# Variants of a minibinder against the Nem1 FCP1 homology domain

Target sequence: NTQKKKKLVIDLDETLIHSASRSTTHSNSSQGHLVEVKFGLSGIRTLYFIHKRPYCDLFLTKVSKWYDLIIFTASMKEYADPVIDWLESSFPSSFSKRYYRSDCVLRDGVGYIKDLSIVKDSEENGKGSSSSLDDVIIIDNSPVSYAMNVDNAIQVEGWISDPTDTDLLNLLPFLEAM

Starting binder sequence: NRRLRRYRRVLRRFASALRILKRLSGATDADEDRLREAFRDLLRDRFGASDDIIDAATRFVLEEAFG

Predicted starting complex, target first:
Amino acid sequence: NTQKKKKLVIDLDETLIHSASRSTTHSNSSQGHLVEVKFGLSGIRTLYFIHKRPYCDLFLTKVSKWYDLIIFTASMKEYADPVIDWLESSFPSSFSKRYYRSDCVLRDGVGYIKDLSIVKDSEENGKGSSSSLDDVIIIDNSPVSYAMNVDNAIQVEGWISDPTDTDLLNLLPFLEAM
Amino acid sequence: NRRLRRYRRVLRRFASALRILKRLSGATDADEDRLREAFRDLLRDRFGASDDIIDAATRFVLEEAFG
Repeated sequence: NTQKKKKLVIDLDETLIHSASRSTTHSNSSQGHLVEVKFGLSGIRTLYFIHKRPYCDLFLTKVSKWYDLIIFTASMKEYADPVIDWLESSFPSSFSKRYYRSDCVLRDGVGYIKDLSIVKDSEENGKGSSSSLDDVIIIDNSPVSYAMNVDNAIQVEGWISDPTDTDLLNLLPFLEAM
Repeated sequence: NRRLRRYRRVLRRFASALRILKRLSGATDADEDRLREAFRDLLRDRFGASDDIIDAATRFVLEEAFG
């Protein structure tokens, strides 16, 4: 493949996975993948039990063949990195870049917005120039996330625990054809 | 449209994908046809939609998105 791949920016929580802390997961937390996260210098440790959305591994395997994959999450790096590391252990590629809450724009009364311009700015710093978002697609369960770039977005439904969910599977034919 | 209500998520997703595709550099009529075929196959194979429903859904999205 001599052409530059389009970029697929993917949300983490409630799009690819769902996580629960020990205090909120009485019945099902022991069946997920365990992640221990230390926040700050306080040394406070939180246990998260991570569940993959149905078809997550298949989805990532397939789209990694067609797109340059980027993760953009509104969560903290300390939590996100162990989760993303786990996802990368299960498909034959990796995310070329990770963006976190610190990369989002916080707008009062609105929430965390994922400004896609930083995805192209990073590329320009290293390789050449294009400020155009014509080759960037974002998938996210929250419209607030793509409020600055609605014309680049495909909304997915948020996922928490439904084992019969097929939203990622049903997205594949569109992403392949694009 | 009442008979298309249960396909609402797929219709929205097709509309979004089509808008994105029309903006992508180098997109052709053949690319659009491929996306339309993917949408029609999805409704038929995964949702069991009849040809009449698939035709109506296609027209609906094209009219709402580009009419």

The target was the FCP1 homology domain of nuclear envelope morphology protein 1 (Nem1) from Saccharomyces cerevisiae, and the binder was a helical protein of 67 residues. On the target, the site comprised a hydrophobic patch of Ile154, Leu171, Phe174 and Met178, bordered by acidic residues including Asp134, Asp151, Glu157 and Asp167.

The binder's first helix laid Val10, Phe14, Ala17 and Ile20 on this patch, while its Arg9 and Arg13 formed salt bridges at the border. Its second helix brought Leu35, Phe39 and Leu42 against target Phe174.

Every structure and outcome here reflects a computational model's view of the interface, and none was measured in a laboratory. Each round edited the parent sequence, meaning the best binder up to that point.

## The hydrophobic patch and its rim

Round 1 changed phenylalanine 14 to leucine and arginine 46 to histidine, and the variant ranked far lower than the parent sequence. Leu14 still lay against target Phe174, though without an aromatic ring. His46 kept contact with target Leu169 but lost the hydrogen bond to Asn170. Either change could have been responsible.

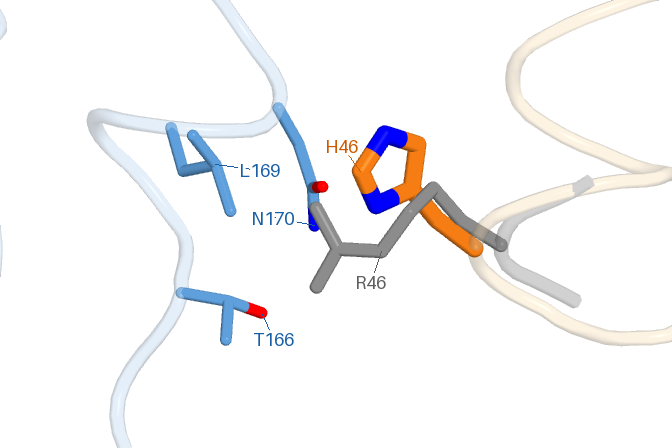
Arginine 46 (gray) to histidine (orange), with target Thr166, Leu169 and Asn170 in blue. Dashes in these pictures mark polar contacts in a single prediction; the text follows the consensus of the predictions, so the two can differ.

Round 2 changed arginine 46 to valine, which ranked about level and was not kept. The short valine left target Leu169 and only grazed Asn170. The arginine's hydrogen bond therefore seemed dispensable, casting suspicion on Leu14 in round 1.

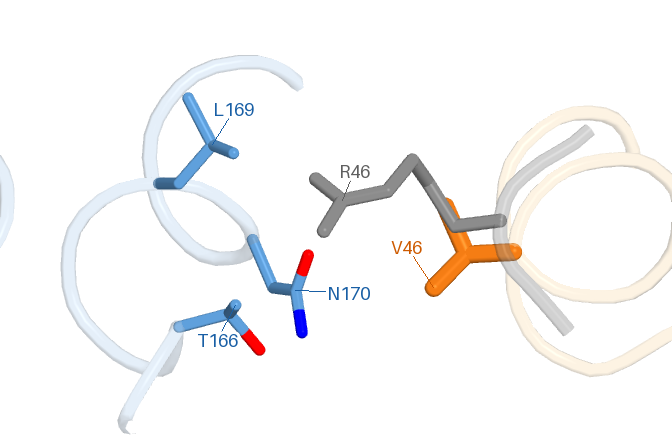
Arginine 46 to valine, with target Thr166, Leu169 and Asn170.

Round 3 paired valine 10 to phenylalanine with alanine 17 to phenylalanine. Predicted binding was essentially unchanged, and the parent sequence stayed. Phe10 met target Asn170 instead of Phe174, while Phe17 added target Ile154, Leu171 and Leu175 to the alanine's contacts. The wider hydrophobic contact brought no net benefit in this pairing.

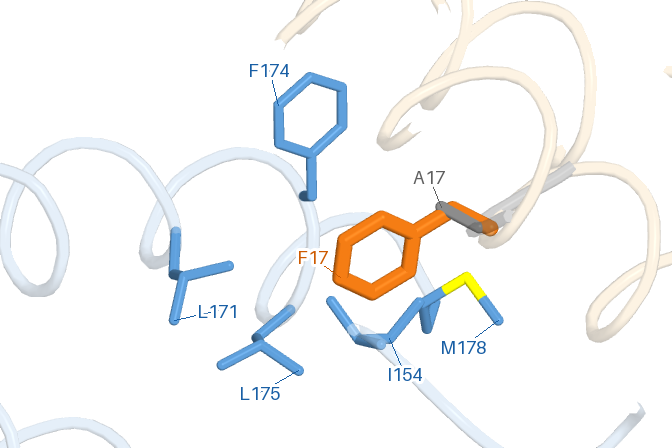
Alanine 17 to phenylalanine, with target Ile154, Leu171, Phe174, Leu175 and Met178.

Round 4 combined arginine 9 to phenylalanine, arginine 34 to methionine and leucine 42 to tyrosine, and was predicted to bind far worse. Phe9 lay along target Gln155 to Glu157 but could not keep the salt bridge to Glu157. Met34 settled on target Ala177, and Tyr42 hydrogen-bonded to target Asn170 while leaving Phe174. Both the lost charge pair and the lost hydrophobic contact were plausible costs.

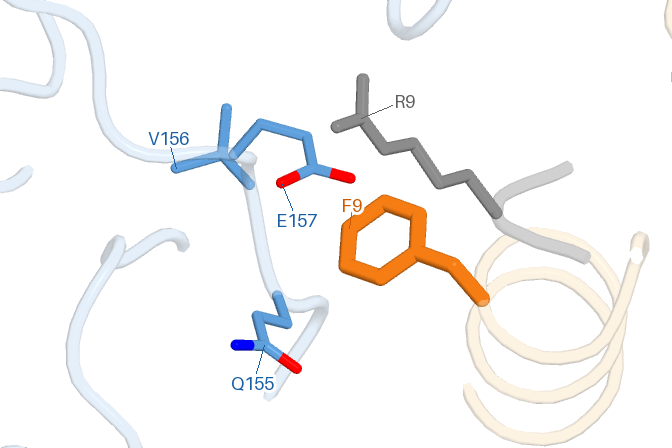
Arginine 9 to phenylalanine, with target Gln155, Val156 and Glu157.

In round 5, serine 16 to isoleucine ranked lower. The serine had rested on target Ile154, whereas isoleucine only brushed it and Ala153. Binder Ile20 also lost target Ile154, and binder Arg13 lost target Phe174, suggesting that the branched side chain disturbed the seating of the first helix.

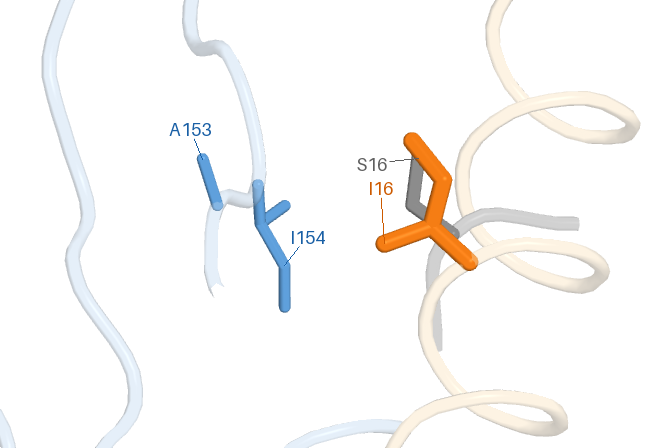
Serine 16 to isoleucine, with target Ala153 and Ile154.

## The end of the first helix and its neighbors

Round 6 changed alanine 17 to tryptophan, arginine 23 to tyrosine and leucine 24 to aspartate, and was far inferior by the score. The original residues had touched target Phe174 and Met178, Asp151, and Lys6, respectively. The variant could not be placed reliably, so its contacts offered no explanation.

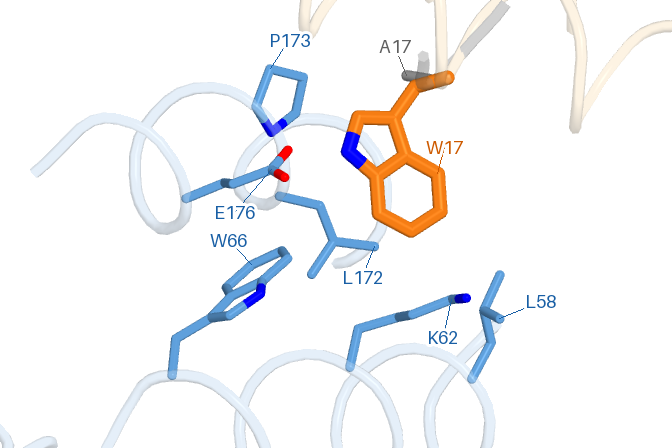
Alanine 17 to tryptophan, with the old binder laid onto the new pose and target Leu58, Lys62, Trp66, Leu172, Pro173 and Glu176 drawn.

Round 7 changed leucine 21 to lysine and leucine 24 to glutamine. This variant was predicted to bind better and became the parent sequence. Leu21 had hardly reached target Met178, but Lys21 hydrogen-bonded to its backbone, despite the like charge of target Lys6 nearby. Gln24 kept the leucine's contact with that lysine. Polar side chains may have suited this edge, though neither edit was tested alone.

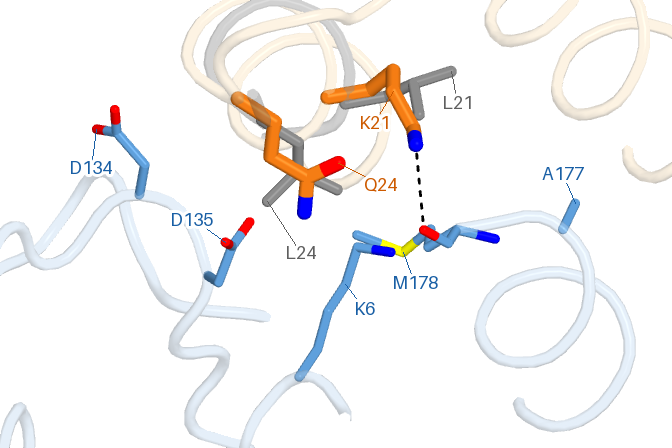
Leucine 24 to glutamine and leucine 21 to lysine, with target Lys6, Asp134, Asp135 and Met178.

With arginine 23 to asparagine and phenylalanine 47 to serine, round 8 ranked far lower. Asn23 lost the hydrogen bond to the backbone of target Asp151, and Ser47 gave up the ring's contact with target Asn170. Removing a large hydrophobic residue may also have loosened the binder's own fold.

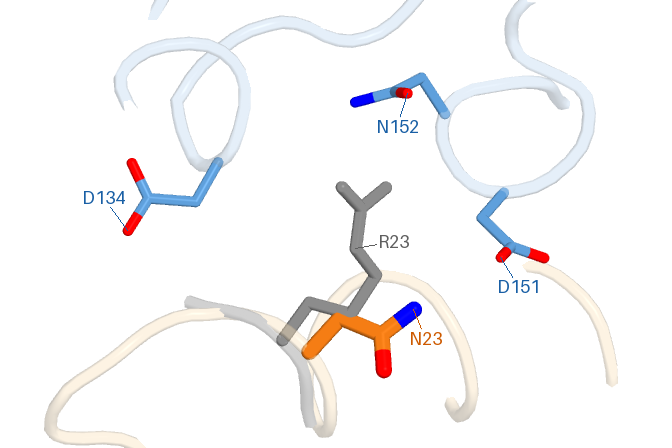
Arginine 23 to asparagine, with target Asp134, Asp151 and Asn152.

Round 9, leucine 35 to tryptophan, was expected to give a much weaker binder. The leucine had fitted against target Phe174 and Ala177, and no dependable binding arrangement emerged with tryptophan. Its indole ring was probably too large for the space.

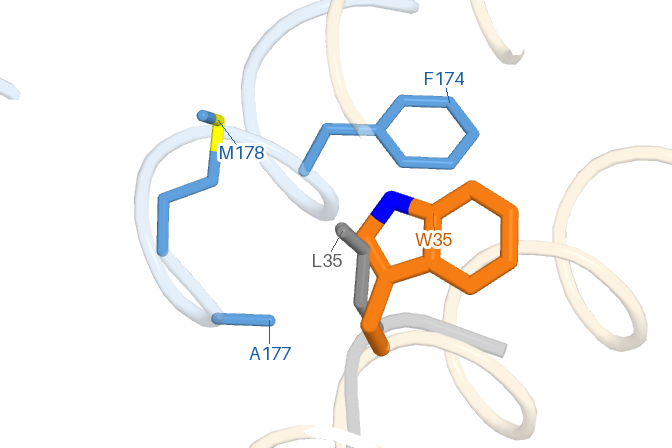
Leucine 35 to tryptophan, with target Phe174, Ala177 and Met178.

Round 10 brought glutamine 24 to lysine, serine 25 to arginine and threonine 58 to valine, and ranked far lower. Lys24 formed a salt bridge with target Asp135 but sat near the positive target Lys6. The backbone of Arg25 hydrogen-bonded to target Asp134, while position 58, in the third helix, stayed off the interface. Crowded positive charge may have outweighed the new bonds.

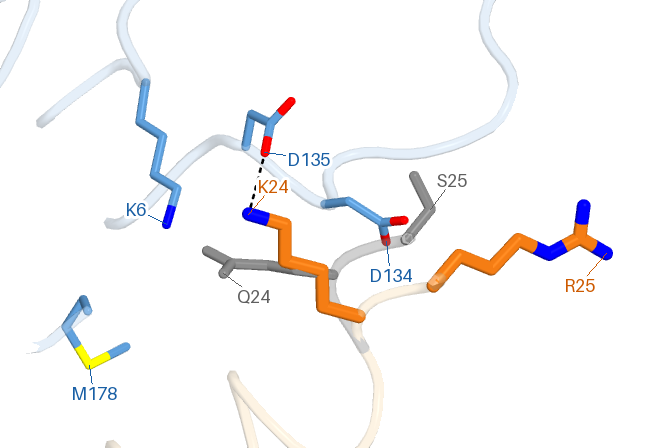
Glutamine 24 to lysine and serine 25 to arginine, with target Lys6, Asp134 and Asp135.

Round 11 changed glutamine 24 to histidine and arginine 34 to methionine, and was predicted to bind far worse. His24 rested on target Asp134 instead of Lys6. Met34, like the arginine, only skimmed target Ala177, and binder Leu35 lost its contact there. Met34 had also been present in round 4, so the histidine could not be singled out.

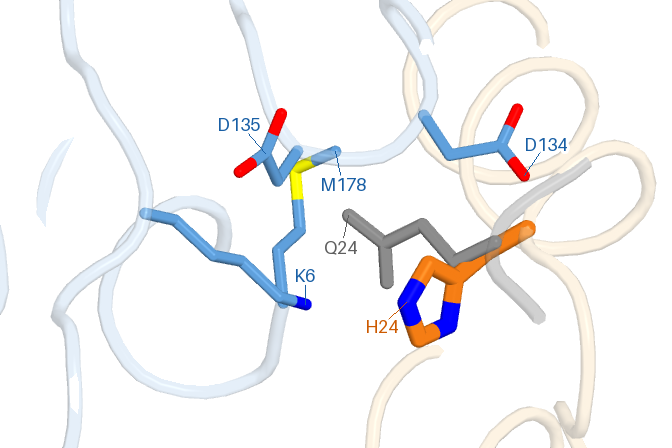
Glutamine 24 to histidine, with target Lys6, Asp134 and Asp135.

## The two helices around target Phe174

In round 12, phenylalanine 14 to isoleucine was far inferior by the score. Ile14 still touched target Phe174, but binder Val10 and Arg13 no longer did, and binder Ala38 left target Pro173. Together with round 1, this suggested that the aromatic ring supported the surrounding packing in a way aliphatic side chains could not.

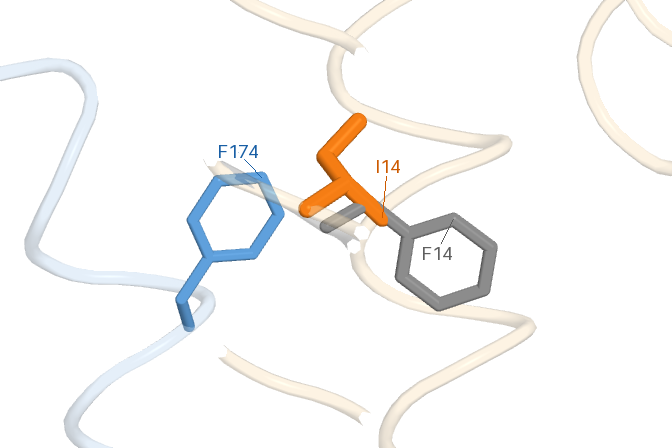
Phenylalanine 14 to isoleucine, with target Phe174.

Round 13, serine 16 to alanine, ranked about the same and was set aside. Both residues lightly touched target Ala153 and Ile154. Given the result with isoleucine, small size seemed to matter more here than the hydroxyl.

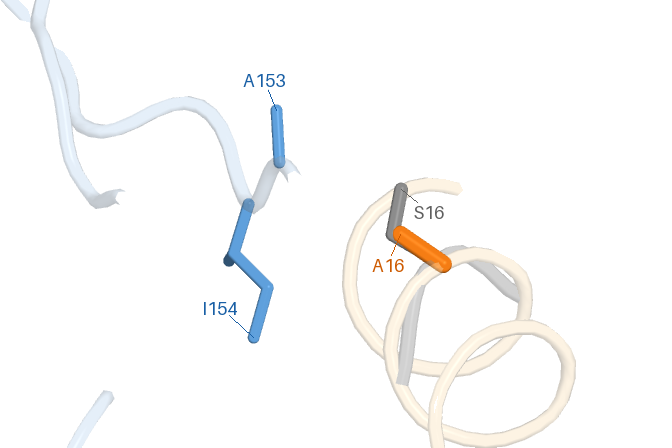
Serine 16 to alanine, with target Ala153 and Ile154.

Round 14 combined arginine 34 to phenylalanine, alanine 38 to histidine and arginine 46 to valine, and was expected to be a far weaker binder. Phe34 lay on target Ala177, His38 hydrogen-bonded to the backbone of target Pro173, and Val46 made no lasting contact. Meanwhile binder Leu35 lost target Phe174 and Ala177. Since Val46 had been tolerated in round 2, the new rings may have displaced the second helix.

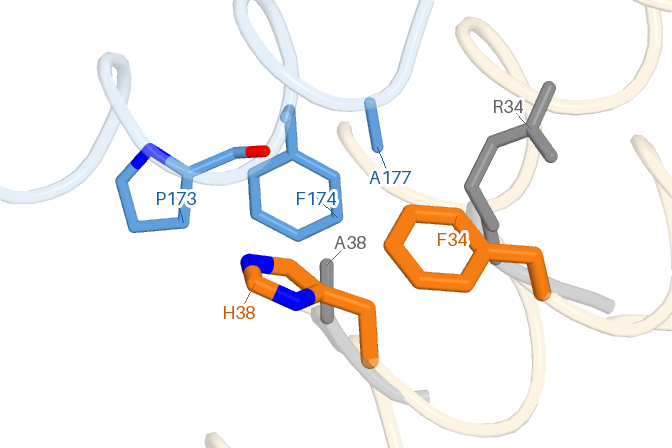
Alanine 38 to histidine and arginine 34 to phenylalanine, with target Pro173, Phe174 and Ala177.

## The acidic borders

Round 15 changed arginine 23 to alanine, ranked slightly higher and supplied the new parent sequence. Ala23 still touched target Asp151, without the hydrogen bond. Further along the helix, binder Arg9 exchanged its salt bridge with target Glu157 for bridges with Asp165 and Asp167. The local contacts did not explain the gain, but the lost hydrogen bond now seemed an unlikely cause of the drop in round 8.

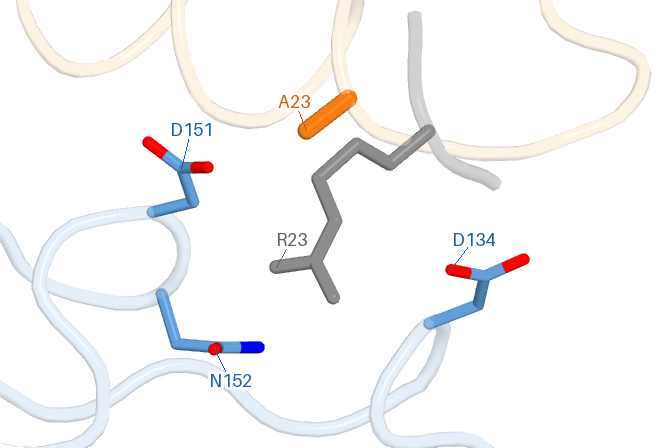
Arginine 23 to alanine, with target Asp134, Asp151 and Asn152.

In round 16, serine 25 to arginine left predicted binding about the same and was not adopted. Arg25 kept the backbone hydrogen bond to target Asp134 and lost the one from the serine's hydroxyl. This tolerance pointed toward the other edits in round 10, although the parent sequence had since changed.

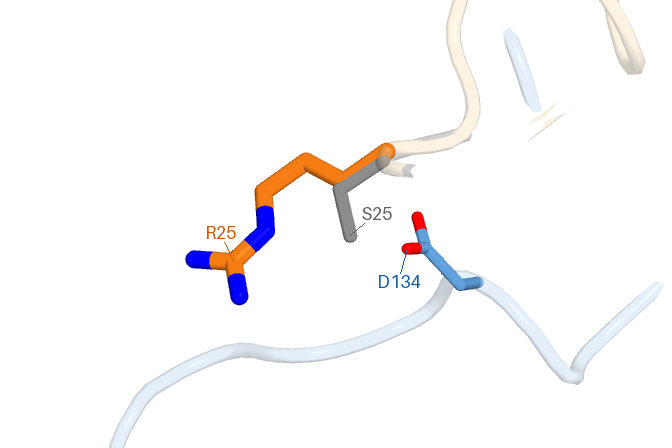
Serine 25 to arginine, with target Asp134.

Round 17 changed arginine 13 to methionine, serine 16 to alanine and leucine 43 to methionine. It was slightly superior by the score, and all three edits were kept. Met13 gave up the salt bridge to target Asp167 and the hydrogen bond to the Gln155 backbone, and lay against target Ile154, Asp167, Asn170, Leu171 and Phe174. Ala16 touched target Ile154 as the serine had, and position 43 remained off the interface. A flexible nonpolar chain at position 13 plausibly suited the patch, but its contribution was not isolated.

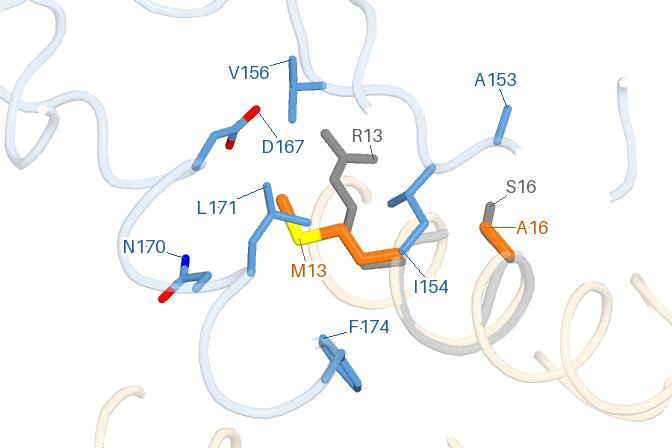
Arginine 13 to methionine and serine 16 to alanine, with target Ile154, Asp167, Asn170, Leu171 and Phe174.

## The whole interface

The best design came from round 17 and was predicted to bind far better than the start. It carried Met13, Ala16, Lys21, Ala23, Gln24 and Met43.

Final binder sequence: NRRLRRYRRVLRMFAAALRIKKAQSGATDADEDRLREAFRDLMRDRFGASDDIIDAATRFVLEEAFG

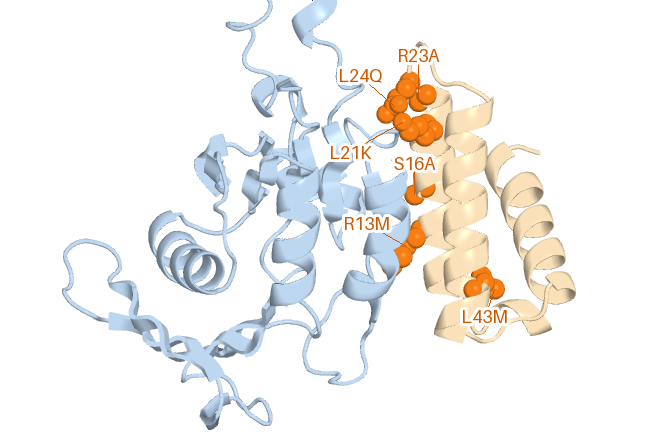
The final complex, with the target pale blue, the binder pale orange and side chains that differ from the start as orange spheres.

The predictions favored a closely fitted hydrophobic cluster around target Phe174, built from an aromatic Phe14 with Val10, Leu35, Phe39 and Leu42 on the binder. Beside it, they favored binder Ile20 across target Ile154 and Met178, a long side chain such as methionine at position 13, and a small one at 16. At the borders, the preferred binder set Arg8, Arg9 and Arg12 against the acidic group of target Glu157, Asp165 and Asp167, and carried the polar pair Lys21 and Gln24 near target Met178 and Asp134. Arginine was dispensable at binder positions 23 and 46.

The predictions disfavored an aliphatic residue at binder position 14, isoleucine at 16 and tryptophan at 35. Less certainly, because those edits came in groups, they also argued against rings at 34 and 38, losing Arg9 or Phe47, and a charged residue or histidine at 24.